The target is a pyruvate:ferredoxin oxidoreductase core domain-containing protein from Anaerolineae, possibly just one domain of it: MDEVEGAEIGIIAFGTTRFAIEEARDRLAADGVKTSFMRLRALPVNDAVRDFVARYKRVYVIEMNRDGQMHAILQTEVPELATRLVSLAFLDGMPLTARWVVEAIDSN

The starting antibody Fv, numbered sequentially along each chain: VH: QVQLQHSGGGLEQPGGSLRISCAASGFDFSNYGMSWVRQAPGKGLQWVSTIKAVGSITHYADSVRGRFTVSRDTSKNMVYLQMNSLRVEDTALYYCVKVNFGLGFWGQGTLVTVSS VL: DIQMTQSPATLSVSPGETVTLSCRASQSIFSFLAWYRHKAGQAPMILVSGDSGRASGAPARFSGSGYGTEFTLTITSLQSEDFAVYYCLQDFTSKQTFGQGTKVEVK

Modelled complex:
Amino acid sequence: MDEVEGAEIGIIAFGTTRFAIEEARDRLAADGVKTSFMRLRALPVNDAVRDFVARYKRVYVIEMNRDGQMHAILQTEVPELATRLVSLAFLDGMPLTARWVVEAIDSN
Amino acid sequence: QVQLQHSGGGLEQPGGSLRISCAASGFDFSNYGMSWVRQAPGKGLQWVSTIKAVGSITHYADSVRGRFTVSRDTSKNMVYLQMNSLRVEDTALYYCVKVNFGLGFWGQGTLVTVSS
Amino acid sequence: DIQMTQSPATLSVSPGETVTLSCRASQSIFSFLAWYRHKAGQAPMILVSGDSGRASGAPARFSGSGYGTEFTLTITSLQSEDFAVYYCLQDFTSKQTFGQGTKVEVK
């Protein structure tokens, strides 16, 4: 978990896509957009995840599953904060890129 | 099928004002940032300005900041560049560009000439 | 600001040759670099993006390489439409910057 003071945006990612997200966060920070980051490693969702979602105005859920399964699980686990969760599901079979992450966040 | 159609170029005097426009079609305009890039005669490409999909977020090159204003109208699929306090060095072909993994799709440009 | 330096300034080559163009950033831009071909009288065309590979619609003869500060564009089997000016662009910062261009001209 990488919490950045003054960030209004959180990013939750599941799995191994760390490098693309780290580059995207550096790019966003170069534009003055601070982000906090949590890598979700296992289920079930714990209190640390709930506390993370509660800290930010928007939380982008980045996953390699086009059906948004991790986003759906999080909506069930944190129903009172579900409107903060934004699904960013990347297409199967392609590596996640930093530009995709930046553009997806810029569009949502 | 992406199209970026320019309008509003022309001749103006130093200190004058001009607005150039770009009409977008063939994609979901509200989801993409738009940029202006210019090329002065005999020179290379110069980034001028970007407006993000969230239209309140804008960025400008130092050479135009305070003089140029980029804006967008999502209901009309339009992006605008309002150019005030024009200088001779603003003479260029101005390209409207759809942002998509960098400066992805470019219009054909509109010529702005600033001379006394 | 991040300065982008292209080399060579001009390259004189024959059709069918393979060429390599260089672009250097004044600081790390990670993978946030793109290459453009600009033929006179036409709009610039994106060819490759550093982290996304060859752009949709760009010919397969174009490939990009590099990370951090040093980047190259390779054009295999140069075609008539490839005699043009090539630009690199950093978009790591909101103040995007182009290199000064490399002119590829017929020998």
């Amino acid at each position: 978990m990488d919490e950045v003071e003054g960030a209004e945006i959180g990013i939750i990612a599941f799995g191994t896509t760390r490098f693309a997200i780290e580059e995207a966060r550096d790019r966003l920070a170069a534009d003055g957009v601070k982000t906090s980051f949590m890598r979700l490693r296992a289920l079930p969702v714990n209190d640390a995840v709930r506390d993370f979602v509660a800290r930010y105005k928007r939380v982008y859920v980045i996953e390699m599953n086009r059906d948004g399964q991790m986003h759906a699980i999080l909506q069930t686990e944190v129903p009172e904060l579900a409107t903060r969760l934004v699904s960013l599901a990347f297409l199967d079979g392609m590596p996640l890129t930093a530009r995709w992450v930046v553009e997806a966040i810029d569009s949502n | 099928q992406v199209q970026l159609q320019h309008s509003g170029g022309g001749l103006e005097q130093p200190g004058g004002s001009l607005r150039i426009s770009c009409a977008a079609s063939g994609f979901d305009f509200s989801n993409y940032g738009m940029s202006w890039v210019r090329q002065a005669p005999g020179k290379g490409l110069q980034w001028v300005s970007t407006i993000k999909a969230v239209g309140s977020i804008t960025h400008y090159a130092d050479s135009v900041r305070g003089r140029f204003t980029v804006s967008r109208d999502t209901s009309k699929n339009m992006v605008y560049l309002q150019m005030n306090s024009l200088r001779v060095e603003d003479t260029a072909l101005y390209y409207c560009v759809k942002v998509n993994f960098g400066l992805g799709f470019w219009g054909q440009g509109t010529l702005v000439t600033v001379s006394s | 600001d991040i300065q982008m330096t292209q080399s060579p300034a001009t390259l004189s080559v024959s059709p069918g040759e393979t060429v390599t163009l260089s672009c250097r950033a004044s600081q790390s831009i990670f993978s946030f670099l793109a290459w453009y071909r600009h033929k006179a009288g036409q709009a610039p065309m994106i060819l490759v993006s550093g982290d996304s590979g060859r752009a949709s619609g760009a010919p397969a003869r174009f490939s990009g390489s590099g990370y951090g500060t040093e980047f190259t564009l390779t054009i295999t089997s140069l075609q008539s439409e490839d005699f043009a000016v090539y630009y690199c662009l950093q978009d790591f910062t909101s103040k995007q910057t182009f290199g000064q261009g490399t002119k590829v001209e017929v020998k």

The site is mostly helical, spanning target Glu23 to Asp31 and Thr97 to Ser107. All structures and binding outcomes here are computed, and none is measured. Binder residues are tagged VH or VL, and untagged ones belong to the target. The reference is the best design so far, initially the starting Fv, which the model cannot place reliably.

Step 1 makes VH p.Phe101Tyr in CDR-H3 and VL p.Phe92His in CDR-L3, with no dependable contacts to go on. The variant is predicted to underperform the reference. It also lacks a reliable pose, leaving the loss unexplained.

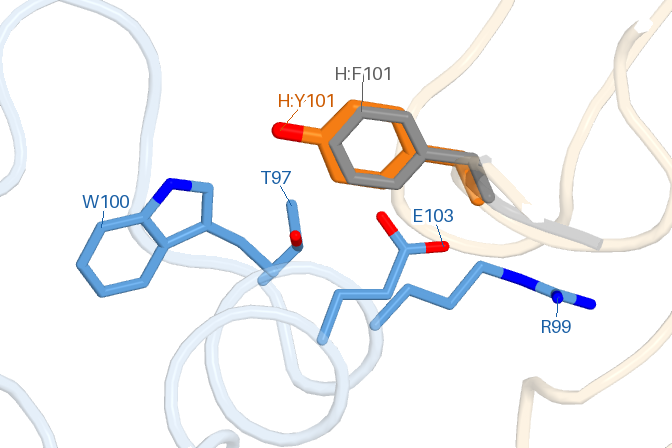
VH p.Phe101Tyr with Arg99, Trp100 and Glu103, showing the old side chain in gray, the new in orange and target residues in blue. Only one of the repeated predictions is pictured each time, with dashes for its possible hydrogen bonds; the discussion ignores those that don't recur across predictions.

Step 2 applies VL p.Phe30Lys, p.Ser52Glu and p.Lys95Pro, one per light-chain CDR, to the same unplaced Fv. The predicted consequence for complex formation is a large gain, and this becomes the reference. VL Lys30 packs against Glu23 and salt-bridges Asp26, VL Glu52 hydrogen-bonds Thr97 and lies against Arg99, and VL Pro95 makes no lasting contact. Complementary charges plausibly help, though no mutation is isolated.

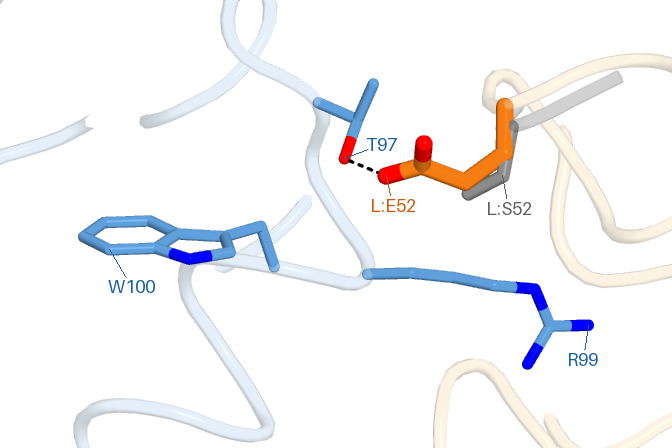
VL p.Ser52Glu with Thr97, Arg99 and Trp100.

For step 3, consider VH p.Ile57Val, at a noncontacting CDR-H2 position, and VL p.Leu33Val, where the CDR-L1 leucine grazes Arg99. Predicted affinity rises, and both are kept. Neither valine holds a target contact, so the benefit is probably indirect. VH Phe101 gains packing on Glu103, and VL Asp51 eases away from like-charged Glu23.

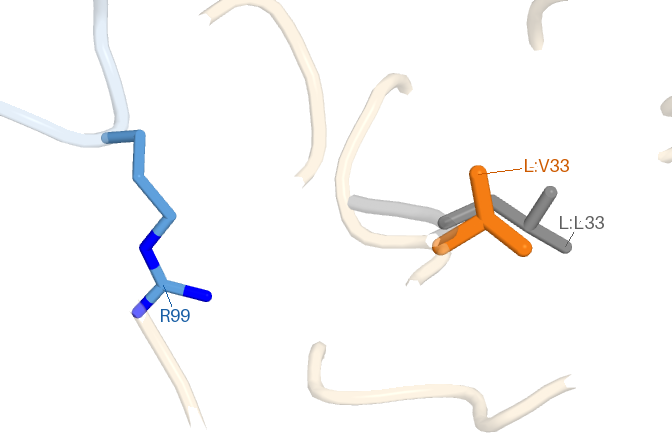
VL p.Leu33Val with Arg99.

Step 4 tries VL p.Phe32Leu and p.Asp91Glu. The phenylalanine packs against Glu23, Arg27, Ala98, Arg99 and Val102, while the aspartate salt-bridges both arginines. This binder should bind far less avidly than the reference, and its pose becomes unreliable. Both swaps look conservative, but leucine lacks the flat ring and glutamate reaches farther, so either could spoil a close fit.

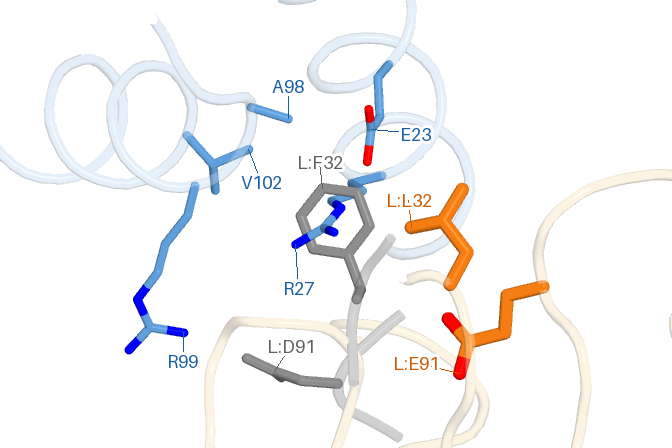
VL p.Phe32Leu and p.Asp91Glu with Glu23, Arg27, Arg99 and Val102.

Step 5 pairs VH p.Phe101Tyr with VL p.Glu52Leu. The ring rests on Arg99, Trp100 and Glu103, and the glutamate hydrogen-bonds Thr97. The variant is predicted to perform like the reference, which stays. Tyrosine keeps the ring's contacts, and leucine packs on Thr97 and Arg99 without the hydrogen bond, suggesting that bond is dispensable.

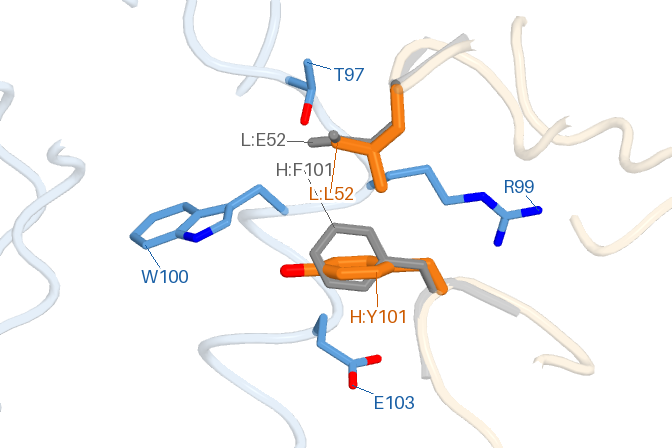
VH p.Phe101Tyr and VL p.Glu52Leu with Thr97, Arg99, Trp100 and Glu103.

Step 6 brings VH p.Gly55Pro in CDR-H2 and VL p.Gln96Lys in CDR-L3, where neither old residue steadily touches the target. The computed effect on complex formation is a gain, and both carry forward. The proline makes no steady contact, and the lysine sits near like-charged Arg27, hardly an obvious advantage. However, VL Ser31 gains a backbone hydrogen bond to Glu23, and VL Thr93 bonds to the Ala30 backbone. The loops may simply be better arranged.

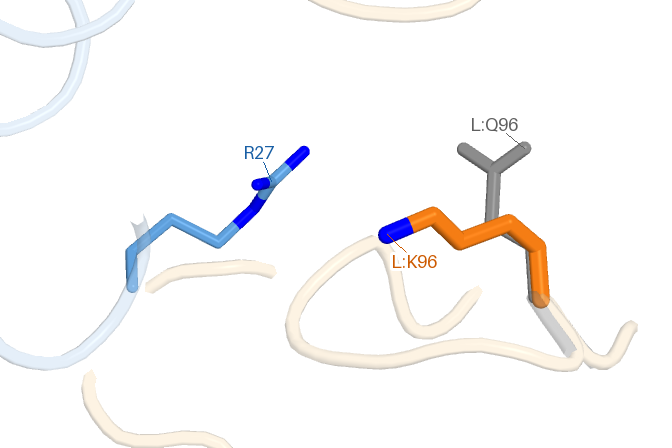
VL p.Gln96Lys with Arg27.

For step 7, take VH p.Tyr32Leu, p.Ala53Asp and p.Val99Thr, whose original residues only skim Glu103, Asp106 or Ser107. Predicted affinity drops below the reference. The leucine and threonine remain marginal, the aspartate makes no steady contact, and VL Ser31 loses its backbone bond. Added negative charge may suit this acidic stretch poorly.

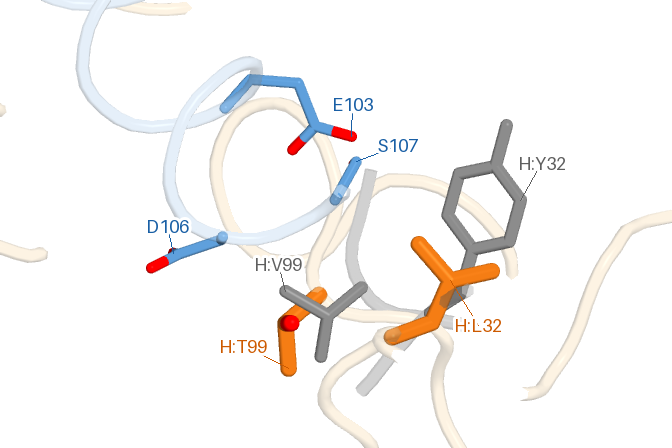
VH p.Tyr32Leu and p.Val99Thr with Glu103, Asp106 and Ser107.

Step 8 combines VL p.Ser31Arg, p.Ser49Thr and p.Phe92Val. VL Ser31 hydrogen-bonds Glu23, framework VL Ser49 brushes Arg99, and VL Phe92 covers Asp26, Arg27 and Ala30. The binder should bind much less avidly, and no trustworthy pose remains. Arginine may be too bulky despite its attractive charge, or valine too small to replace the ring.

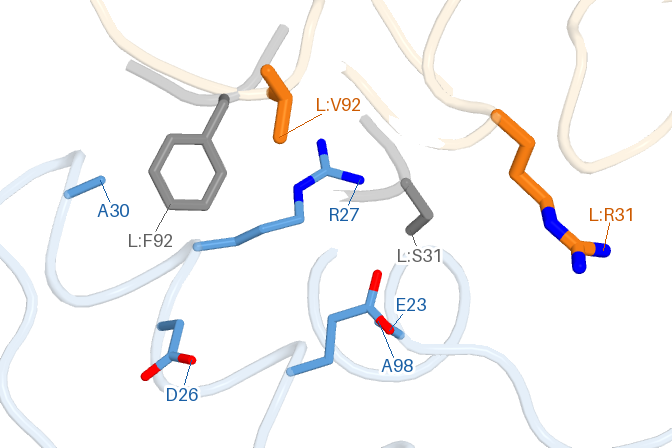
VL p.Phe92Val and p.Ser31Arg with Glu23, Asp26, Arg27 and Ala30.

Step 9 makes VH p.Asn100Asp and VL p.Asp51Glu. The CDR-H3 asparagine grazes Glu103, while the CDR-L2 aspartate hydrogen-bonds the backbone of Ala98 and Arg99. The variant is predicted to underperform the reference. VL Glu51 loses those bonds, VH Asp100 lies near like-charged Glu103, and VH Phe101 leaves Arg99 and Trp100. New VH contacts around Asp106 apparently cannot make up for this.

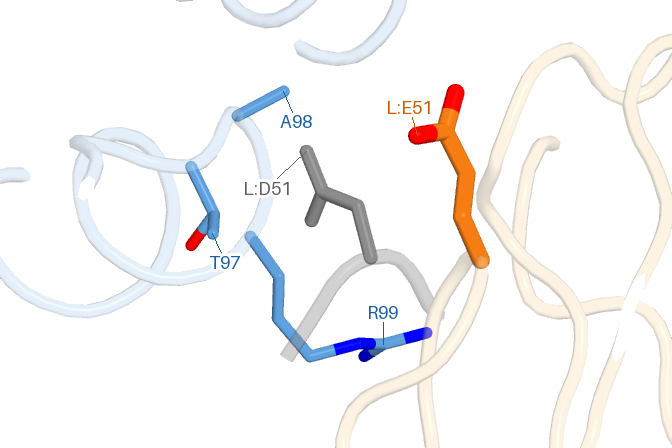
VL p.Asp51Glu with Thr97, Ala98 and Arg99.

Step 10 introduces VH p.Lys52Arg with VL p.Glu52Lys and p.Asp91Asn. The CDR-H2 lysine salt-bridges Asp31 and Asp106, the glutamate touches Thr97 and Arg99, and the aspartate pairs with Arg27 and Arg99. The predicted result for complex formation is a large loss, with a shifted pose. VH Arg52 keeps its bridges but approaches Arg27, VL Lys52 disengages, and VL Asn91 hydrogen-bonds Arg27 without either salt bridge. All three plausibly worsen the electrostatics around the target's arginines.

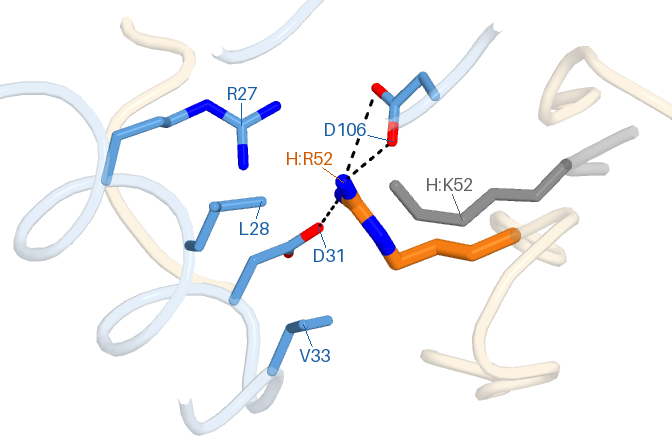
VH p.Lys52Arg with Arg27, Asp31, Val33 and Asp106.

For step 11, consider VL p.Phe32Lys and p.Thr93Glu, replacing the ring that spans both target segments and the threonine bonded to Ala30. Predicted affinity falls sharply, and the model cannot place the binder. A lysine between Arg27 and Arg99 would likely be repelled as well as packing poorly, though the glutamate may contribute.

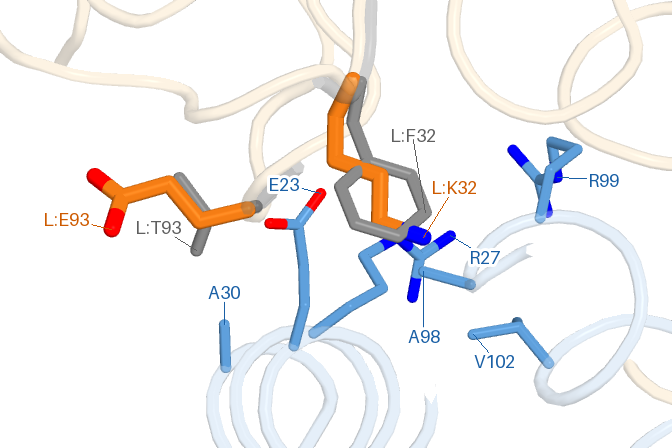
VL p.Phe32Lys and p.Thr93Glu overlaid on the earlier pose, with Arg27, Ala30, Arg99 and Val102.

Step 12 tries VL p.Ser31Trp, p.Asp51Trp and p.Phe92Asn. The serine bonds to Glu23, the aspartate to the Ala98 and Arg99 backbone, and the ring covers Asp26, Arg27 and Ala30. This binder should bind far less avidly, and it has no dependable pose. The tryptophans probably crowd spots suited to small polar groups, while asparagine gives up packing surface.

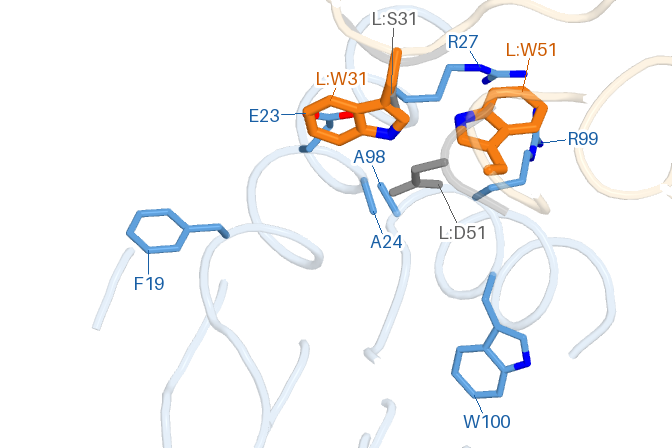
VL p.Asp51Trp and p.Ser31Trp overlaid on the earlier pose, with Glu23, Ala98 and Arg99.

Step 13 makes VH p.Tyr32Arg and VL p.Ser94Ala, at positions lightly touching Glu103 and Ser107, and Asp31, respectively. The variant is predicted to match the reference and is not kept. The arginine gains a salt bridge to Glu103, and the alanine has no steady contact. Lost light-chain contacts with Glu23 and Ala30 may cancel any benefit.

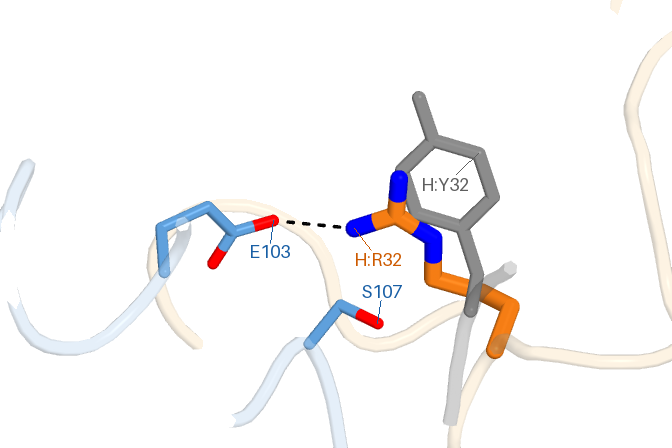
VH p.Tyr32Arg with Glu103 and Ser107.

Step 14 combines VH p.Tyr32His, at the edge by Glu103, with VL p.Lys30Phe and p.Phe32Ala, replacing the Asp26 partner and the central ring. The modelled consequence for complex formation is a large loss, with no reliable pose. Removing both a salt bridge and broad packing is the likely cause, though their shares cannot be separated.

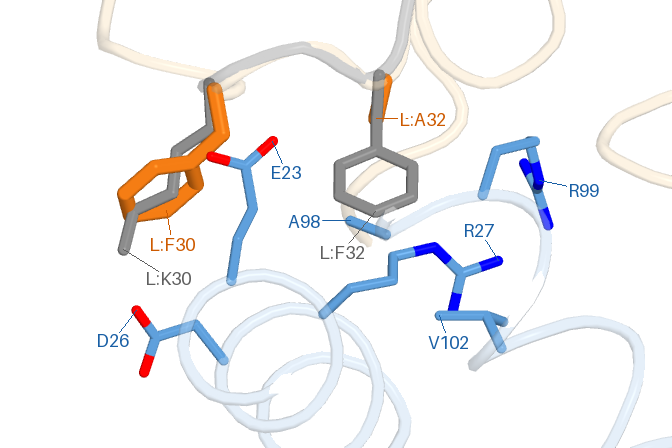
VL p.Phe32Ala and p.Lys30Phe overlaid on the earlier pose, with Glu23, Asp26, Arg27 and Arg99.

For step 15, take VL p.Asp51Thr and p.Glu52Ser, the CDR-L2 pair holding Thr97 through Arg99. Predicted affinity is lower than the reference's. Neither new residue keeps a steady contact, and VH His59 loses its hydrogen bond to Asp31. Since leucine is tolerated at VL 52, the missing aspartate is my main suspect, although serine may also be too short to pack.

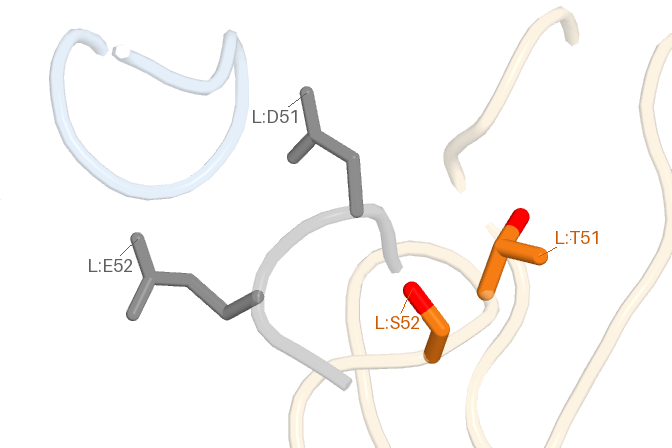
VL p.Asp51Thr and p.Glu52Ser, with the old binder overlaid on the new pose and no target residue close enough to draw.

Step 16 pairs VH p.Asn31Ile with VL p.Thr93Ile. The CDR-H1 asparagine skims Asp106 and Ser107, and the threonine hydrogen-bonds the Ala30 backbone. The binder should bind about as avidly as the reference, which stays. VH Ile31 remains peripheral, and VL Ile93 packs on Ala30, perhaps compensating for the lost bond.

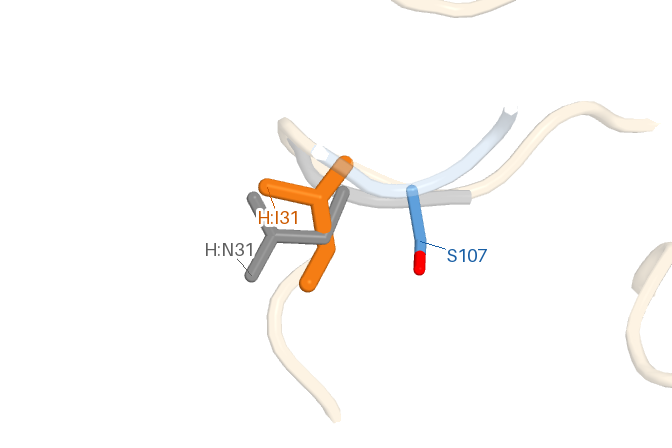
VH p.Asn31Ile with Ser107.

The best design is therefore the one from step 6, carrying the mutations of steps 2, 3 and 6. It has a confident modelled interface and is predicted to bind far better than the start.

Its sequences are: VH: QVQLQHSGGGLEQPGGSLRISCAASGFDFSNYGMSWVRQAPGKGLQWVSTIKAVPSVTHYADSVRGRFTVSRDTSKNMVYLQMNSLRVEDTALYYCVKVNFGLGFWGQGTLVTVSS VL: DIQMTQSPATLSVSPGETVTLSCRASQSIKSFVAWYRHKAGQAPMILVSGDEGRASGAPARFSGSGYGTEFTLTITSLQSEDFAVYYCLQDFTSPKTFGQGTKVEVK

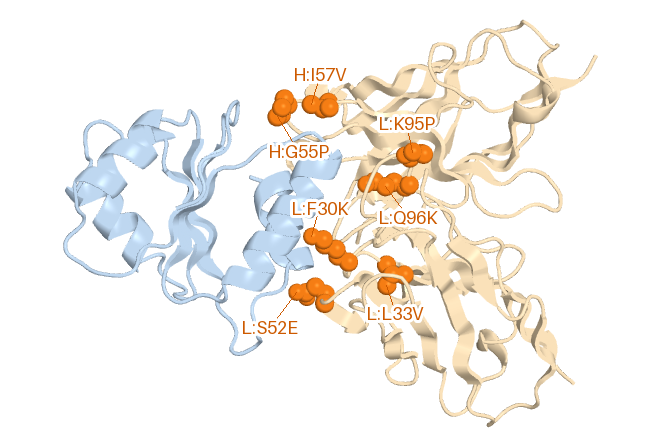
The final complex, with the target pale blue, the binder pale orange and side chains that differ from the start as orange spheres.

The predictions favor an aromatic core: VL Phe32 between the two target segments, VL Phe92 over Asp26, Arg27 and Ala30, and phenylalanine or tyrosine at VH 101 against Arg99, Trp100 and Glu103. Around it they favor matched charges, with VL Asp91 meeting Arg27 and Arg99, VL Lys30 meeting Asp26, and VH Lys52 meeting Asp31 and Asp106. Short polar residues suit VL 31, where serine bonds to Glu23, and VL 51, where aspartate reaches the target backbone. VL 52, VL 93 and VH 31 appear more forgiving.

The changes to avoid, judging from mutations always tested in combination, are losing either light-chain ring, adding bulk at VL 31 or 51, lengthening or neutralizing VL Asp91, and placing acids beside Glu103 and Asp106.